Client: The target is a glutaredoxin family protein from Chloroflexota: MTDADGVVEVTLYERAGCHLCEAAAARLEALAVTLPMRLERVDIESDEDLHRRFLVEIPVVAVGGMVVTREPVDLEAVRAAVLAARG

The starting nanobody, numbered sequentially, is: QVQLAETGGGLVQPGGARTLSCAASESIFSFASMGWYRQAPGKPRELVAEILPTGRTYYGDSLKGRFTISRDNAANTVNLQMNNLAPEDTALYYCNALRLSRRTLKDYWGQGTQVTVSS

Backbone model:
Amino acid sequence: MTDADGVVEVTLYERAGCHLCEAAAARLEALAVTLPMRLERVDIESDEDLHRRFLVEIPVVAVGGMVVTREPVDLEAVRAAVLAARG
Amino acid sequence: QVQLAETGGGLVQPGGARTLSCAASESIFSFASMGWYRQAPGKPRELVAEILPTGRTYYGDSLKGRFTISRDNAANTVNLQMNNLAPEDTALYYCNALRLSRRTLKDYWGQGTQVTVSS
Repeated sequence: MTDADGVVEVTLYERAGCHLCEAAAARLEALAVTLPMRLERVDIESDEDLHRRFLVEIPVVAVGGMVVTREPVDLEAVRAAVLAARG
Repeated sequence: QVQLAETGGGLVQPGGARTLSCAASESIFSFASMGWYRQAPGKPRELVAEILPTGRTYYGDSLKGRFTISRDNAANTVNLQMNNLAPEDTALYYCNALRLSRRTLKDYWGQGTQVTVSS
């Protein structure tokens, strides 16, 4: 989470070939146009522990290291978490 | 000491109910996604229920609305209410706490509490 710039870090945990993950990414990118947030996309196949833990649970969205939603992705939960992180 | 402690397991008749409880230290419980998983002999561990720090809940597909997860932030506990139990619910039930930091995770597991559904 990066508070120095006032931009909130939002992380999408995903993998290649996940259609639900691509839909989530598109919706989160659109949300980022209107909110002070930066979307980081993390491929769970890049890390064995993430892959094992999340394989059947993606997409997963975290704000500041705290999971805030999964499928079905709740954009209002993400918006609320971003605004709360800014104060 | 013990970071996650499950209680409430035991023998239950079919159709019966039971509440599992998991106590966590404050340092683990804060900002963690808390959950219950189960594993029956010869089967992979599966999600039963998860409750996010925000209070939002998720349930495994096979539960058909029979289970309810809740968290008590003042007591640092998470509970699983199980209703209308059936033999297929027999398993070792594990409490889980998950915290994330970008590309790493801290994943805490209890030792498990056995629930056995039989007459």

Consultant: All structures and outcomes here are model predictions, untested by experiment.

Client: Compare Arg102Lys with the starting template: which binds more tightly?

Consultant: Neither; they are predicted to be equivalent. In CDR3, lysine keeps arginine's salt bridges to the target's Glu9 and Glu40 and its backbone hydrogen bond to Tyr13. Either positive side chain seems to suit this acidic patch.

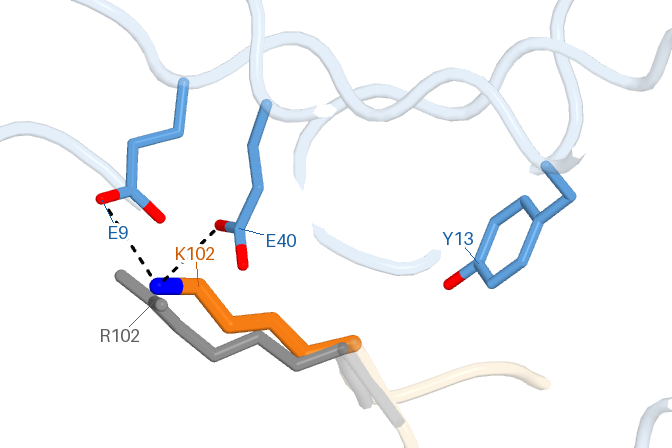
Arg102Lys beside Glu9, Tyr13 and Glu40, with the old side chain gray, the new orange and target residues blue. The close-ups each come from a single predicted structure, whose polar contacts are dashed; a bond that most other predictions lack is treated as absent in the text.

Client: Is Arg56Lys a stronger binder than the template?

Consultant: No, equivalent in the model. This CDR2 arginine forms a salt bridge with the target's Asp74 and hydrogen-bonds to its Pro72 backbone. Lysine only grazes Thr69 and Asp74, so those bonds appear dispensable.

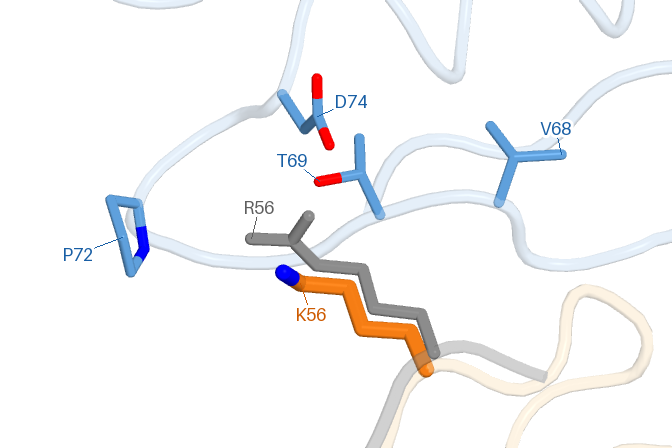
Arg56Lys near target Thr69, Pro72 and Asp74.

Client: What happens to binding with Ser33Phe?

Consultant: It is predicted to weaken. Ser33, in CDR1, just brushes the target's Val67, and with phenylalanine the model finds no reliable binding arrangement. There may be too little room for a ring.

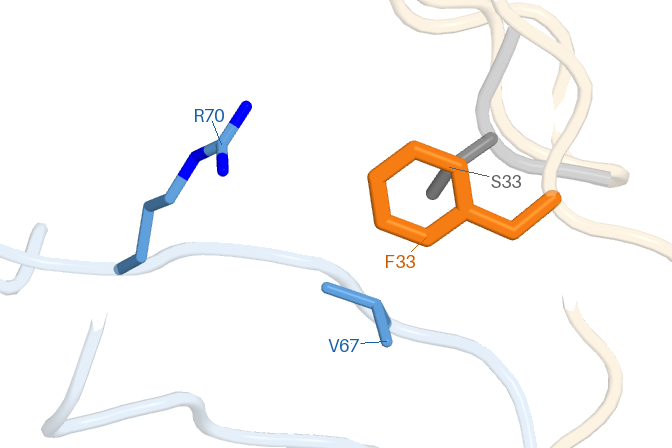
Ser33Phe near target Val67 and Arg70.

Client: Which binds more tightly, Asn96Thr+Leu100Phe or the template?

Consultant: The template, by prediction. In its CDR3, Asn96 hydrogen-bonds to the target's Arg53, and Leu100 rests against Tyr13, Phe54 and Val67. The mutant cannot be placed confidently, and either change could be responsible.

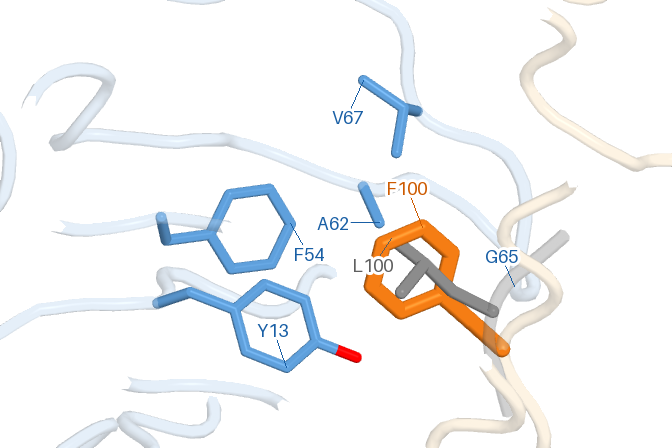
Leu100Phe among target Tyr13, Phe54 and Val67.

Client: Is Ser33Ala+Arg56Lys stronger?

Consultant: No, it is computed to be equivalent. Alanine brushes the target's Val67 as serine does, consistent with position 33 accepting small residues. Lysine this time keeps the salt bridge to the target's Asp74, though not the Pro72 bond, with no evident benefit.

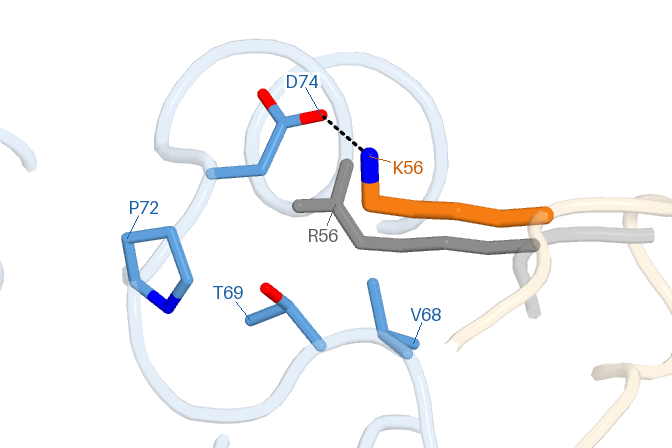
Arg56Lys near target Pro72 and Asp74.

Client: What happens with Phe29Ser?

Consultant: Predicted binding improves greatly, and this becomes the template. The CDR1 phenylalanine has no lasting target contact, and serine only skims Met66. Nearby, however, the binder's Ala32 gains a backbone-to-backbone hydrogen bond with Val67, on a target strand. Removing the ring may let the loop settle there. The gain comes even though the binder's Tyr37 and Asn96 lose their bonds to the target's Arg53.

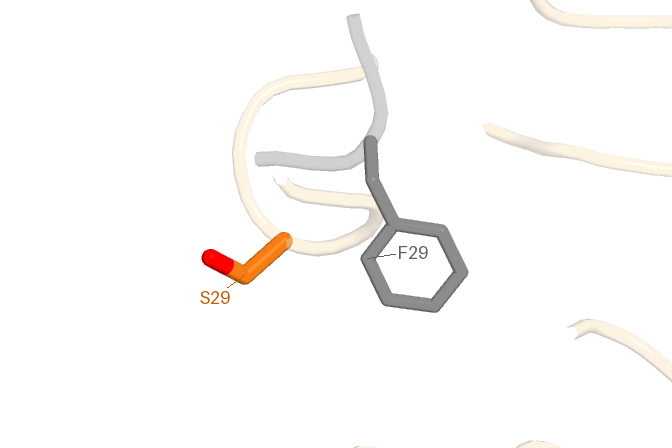
Phe29Ser, with the old binder overlaid on the new pose and no target residue close enough to draw.

Client: Compare Arg103Tyr with this template: which binds more tightly?

Consultant: The model favors the template. Both side chains lie against the target's Val42 from CDR3, so the contacts don't explain the drop. Positive charge may matter with the target's Glu40 nearby.

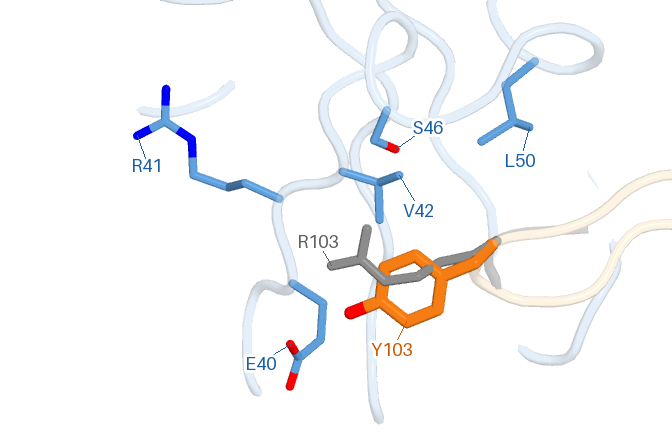
Arg103Tyr near target Glu40, Val42 and Leu50.

Client: Is Tyr58Met+Leu100Tyr stronger?

Consultant: No, it is predicted to be much weaker, with no convincing complex. Tyr58, in CDR2, lies along the target's Arg70 and hydrogen-bonds to its backbone, while Leu100 nestles against the target's Tyr13 and Phe54. Methionine lacks tyrosine's hydroxyl, and a ring at 100 may crowd its neighbors, but these effects can't be separated.

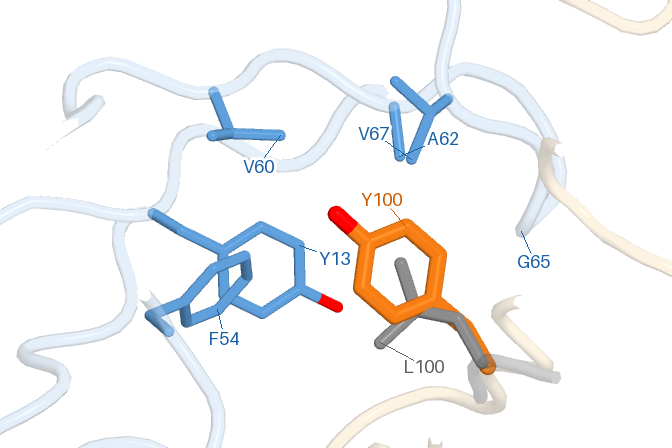
Leu100Tyr among target Tyr13, Phe54 and Val67.

Client: What happens with Tyr58Lys+Asp107Gln?

Consultant: Modelled binding gets weaker. Lys58 gains a salt bridge to the target's Glu57, but gives up the backbone bond to Arg70 and puts positive charge beside that arginine. In CDR3, neutral Gln107 hardly reaches the target's Arg53, which aspartate holds by a salt bridge. Either loss could outweigh the new contacts.

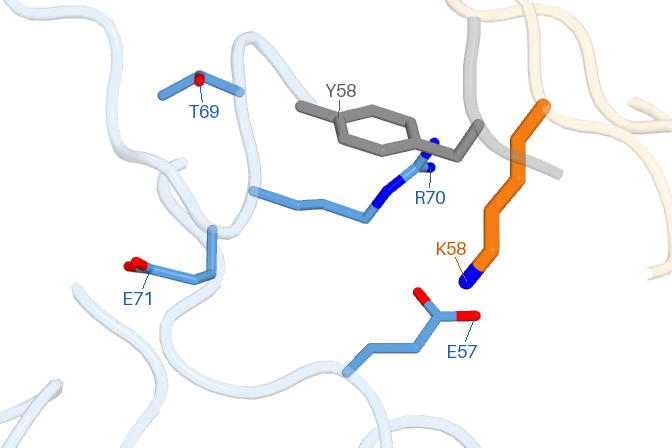
Tyr58Lys near target Glu57 and Arg70.

Client: Which binds more tightly, Ser30Val+Arg102Trp or the template?

Consultant: The template, by a wide predicted margin; the mutant has no dependable placement. Ser30, in CDR1, only grazes the target's Met66, whereas Arg102 bonds to its Glu40 and Tyr13. Putting a bulky, uncharged ring at that acidic patch is the likelier cause, though valine may contribute.

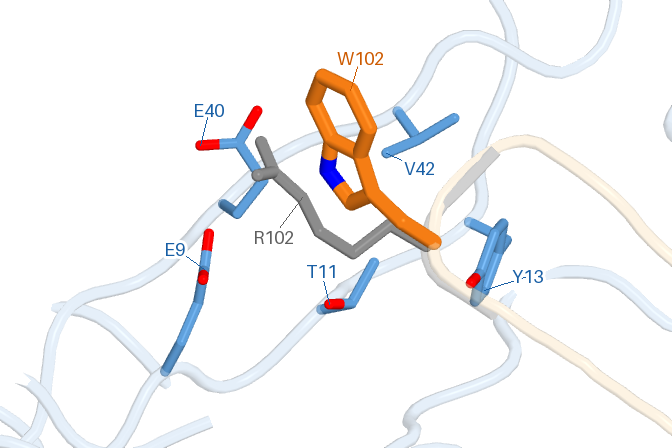
Arg102Trp near target Glu9, Tyr13 and Glu40.

Client: Is Leu98Trp stronger?

Consultant: No, far weaker in the prediction, and the model cannot settle on a complex. This CDR3 leucine fits against Arg53 and Phe54 on a target helix. Tryptophan is also hydrophobic, so size or shape is probably the problem.

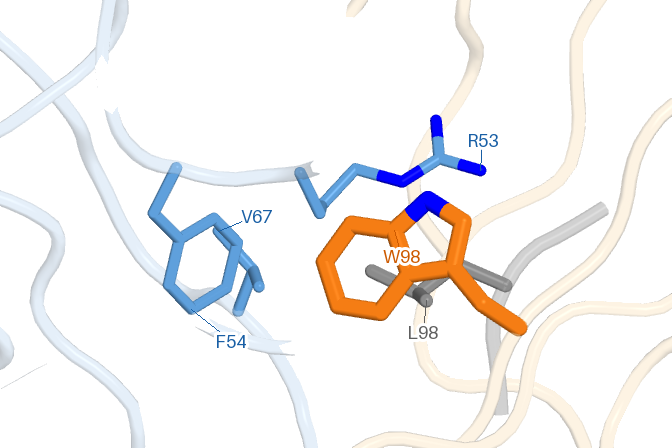
Leu98Trp against target Arg53, Phe54 and Val67.

Client: What happens with Arg102Lys+Leu105Ala?

Consultant: Predicted binding improves, giving a new template. Lys102 bridges to the target's Glu9 and Glu40, where this template's arginine reaches only Glu40. In CDR3, Leu105 covers the target's Asp49, Leu50 and Arg53, while alanine touches only Leu50. That arginine now hydrogen-bonds to the binder's Ser33 and Tyr37 and forms a salt bridge with its Glu50. Trimming the leucine may free it to do so. Arg102Lys alone was neutral, but on an earlier template, so the credit remains uncertain.

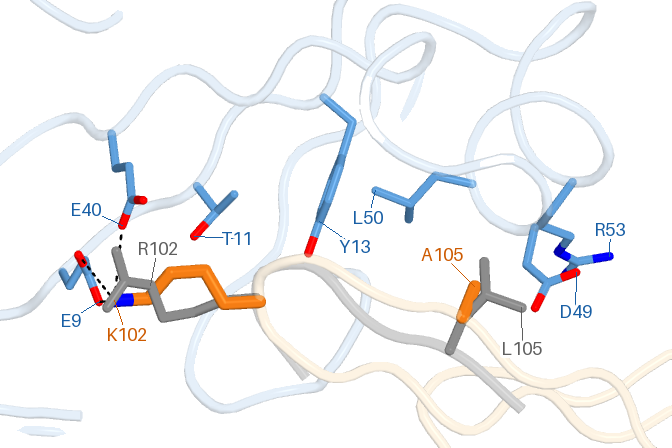
Arg102Lys+Leu105Ala near target Glu9, Glu40, Leu50 and Arg53.

Client: Compare Arg103Asn+Ala105Arg with that template: which binds more tightly?

Consultant: The template is expected to, by far. Asparagine loses the salt bridge that Arg103 now makes with the target's Glu40. Arg105 reaches the target's Glu57 but sits against its like-charged Arg53, which loses contact with the binder's Ser33, Glu50 and Leu98. Both changes plausibly hurt.

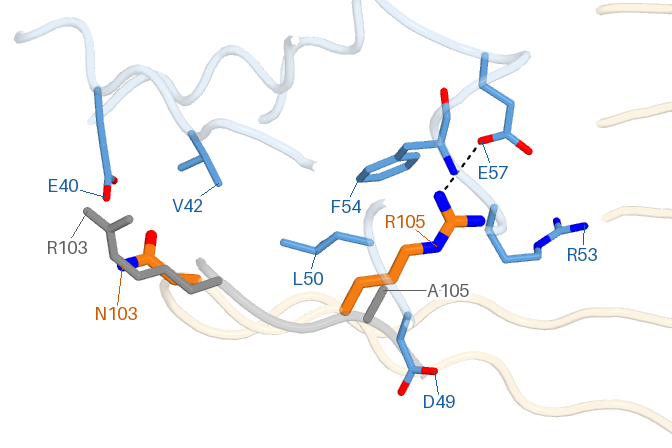
Arg103Asn+Ala105Arg near target Glu40, Arg53 and Glu57.

Client: Is Pro53Ala+Arg56Thr stronger?

Consultant: Yes, it is predicted to be stronger, and it becomes the template. In CDR2, alanine only skims the target's Met66, which proline rests on, and threonine abandons arginine's bonds to the target's Pro72 and Asp74. These local losses don't explain the gain. Over in CDR3, Thr104 gains a hydrogen bond to the target's Asp47, perhaps through a small shift that either mutation could cause.

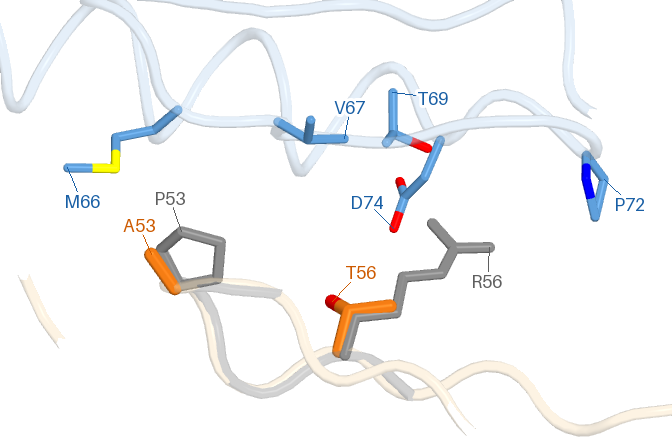
Pro53Ala+Arg56Thr near target Met66, Pro72 and Asp74.

Client: What happens with Asp107Gly?

Consultant: Computed binding gets much weaker. Glycine removes the salt bridge to the target's Arg53, and the binder's Thr104 loses its bond to Asp47. Together with the earlier design carrying glutamine here, this suggests the negative charge matters, although glycine may also loosen the loop.

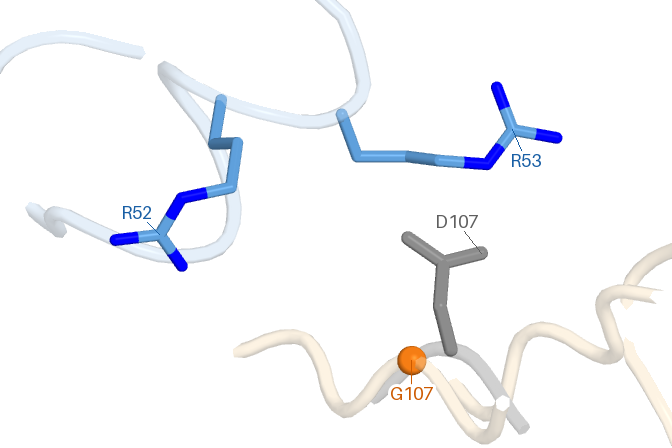
Asp107Gly near target Arg52 and Arg53.

Client: Which binds more tightly, Leu52Phe or the template?

Consultant: The template, according to the model. This CDR2 leucine rests on the target's Val67, while phenylalanine spreads over Val67, Val68, Thr69 and Arg70. The extra contact doesn't account for a loss; perhaps the ring fits awkwardly against the strand.

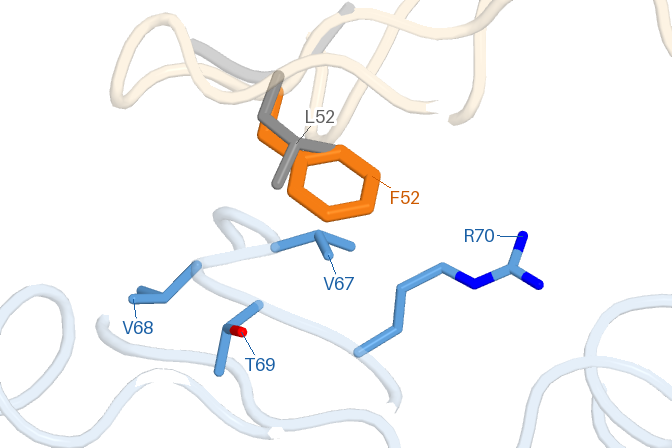
Leu52Phe along target Val67, Val68, Thr69 and Arg70.

Client: Which design comes out best overall?

Consultant: The one carrying Phe29Ser+Pro53Ala+Arg56Thr+Arg102Lys+Leu105Ala, predicted to bind far better than the start, with a confidently modelled interface: QVQLAETGGGLVQPGGARTLSCAASESISSFASMGWYRQAPGKPRELVAEILATGTTYYGDSLKGRFTISRDNAANTVNLQMNNLAPEDTALYYCNALRLSKRTAKDYWGQGTQVTVSS

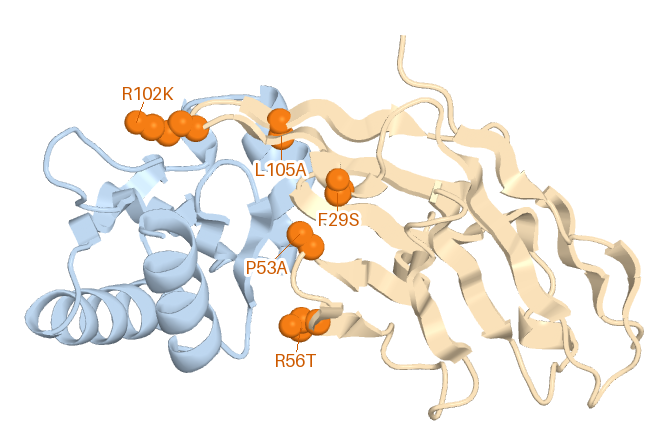
The final complex, target pale blue and binder pale orange, with side chains that differ from the start as orange spheres.

Client: So what does this target want from a binder?

Consultant: The predictions favor surrounding the target's Arg53 with acidic and polar partners, namely the binder's Asp107, Glu50 and Ser33, with a small residue at 105 leaving room. The target's Glu9 and Glu40 suit positive side chains at binder positions 102 and 103, and its Asp47 takes a hydrogen bond from Thr104.

For packing, they favor leucines at binder positions 98 and 100 against the target's Phe54 and Tyr13, and at 52 against its Val67. The binder's Tyr58 holds the target's Arg70, while serine at 29 appears to let the CDR1 backbone pair with the Val67 strand. The salt bridge from position 56 looks unnecessary.

The predictions argue against aromatic rings at binder positions 29, 33, 52, 98 and 103, and against removing the charge at 107. From paired mutations, they also caution against rings at 100 and 102, replacing Tyr58, and placing positive charge beside the target's Arg53.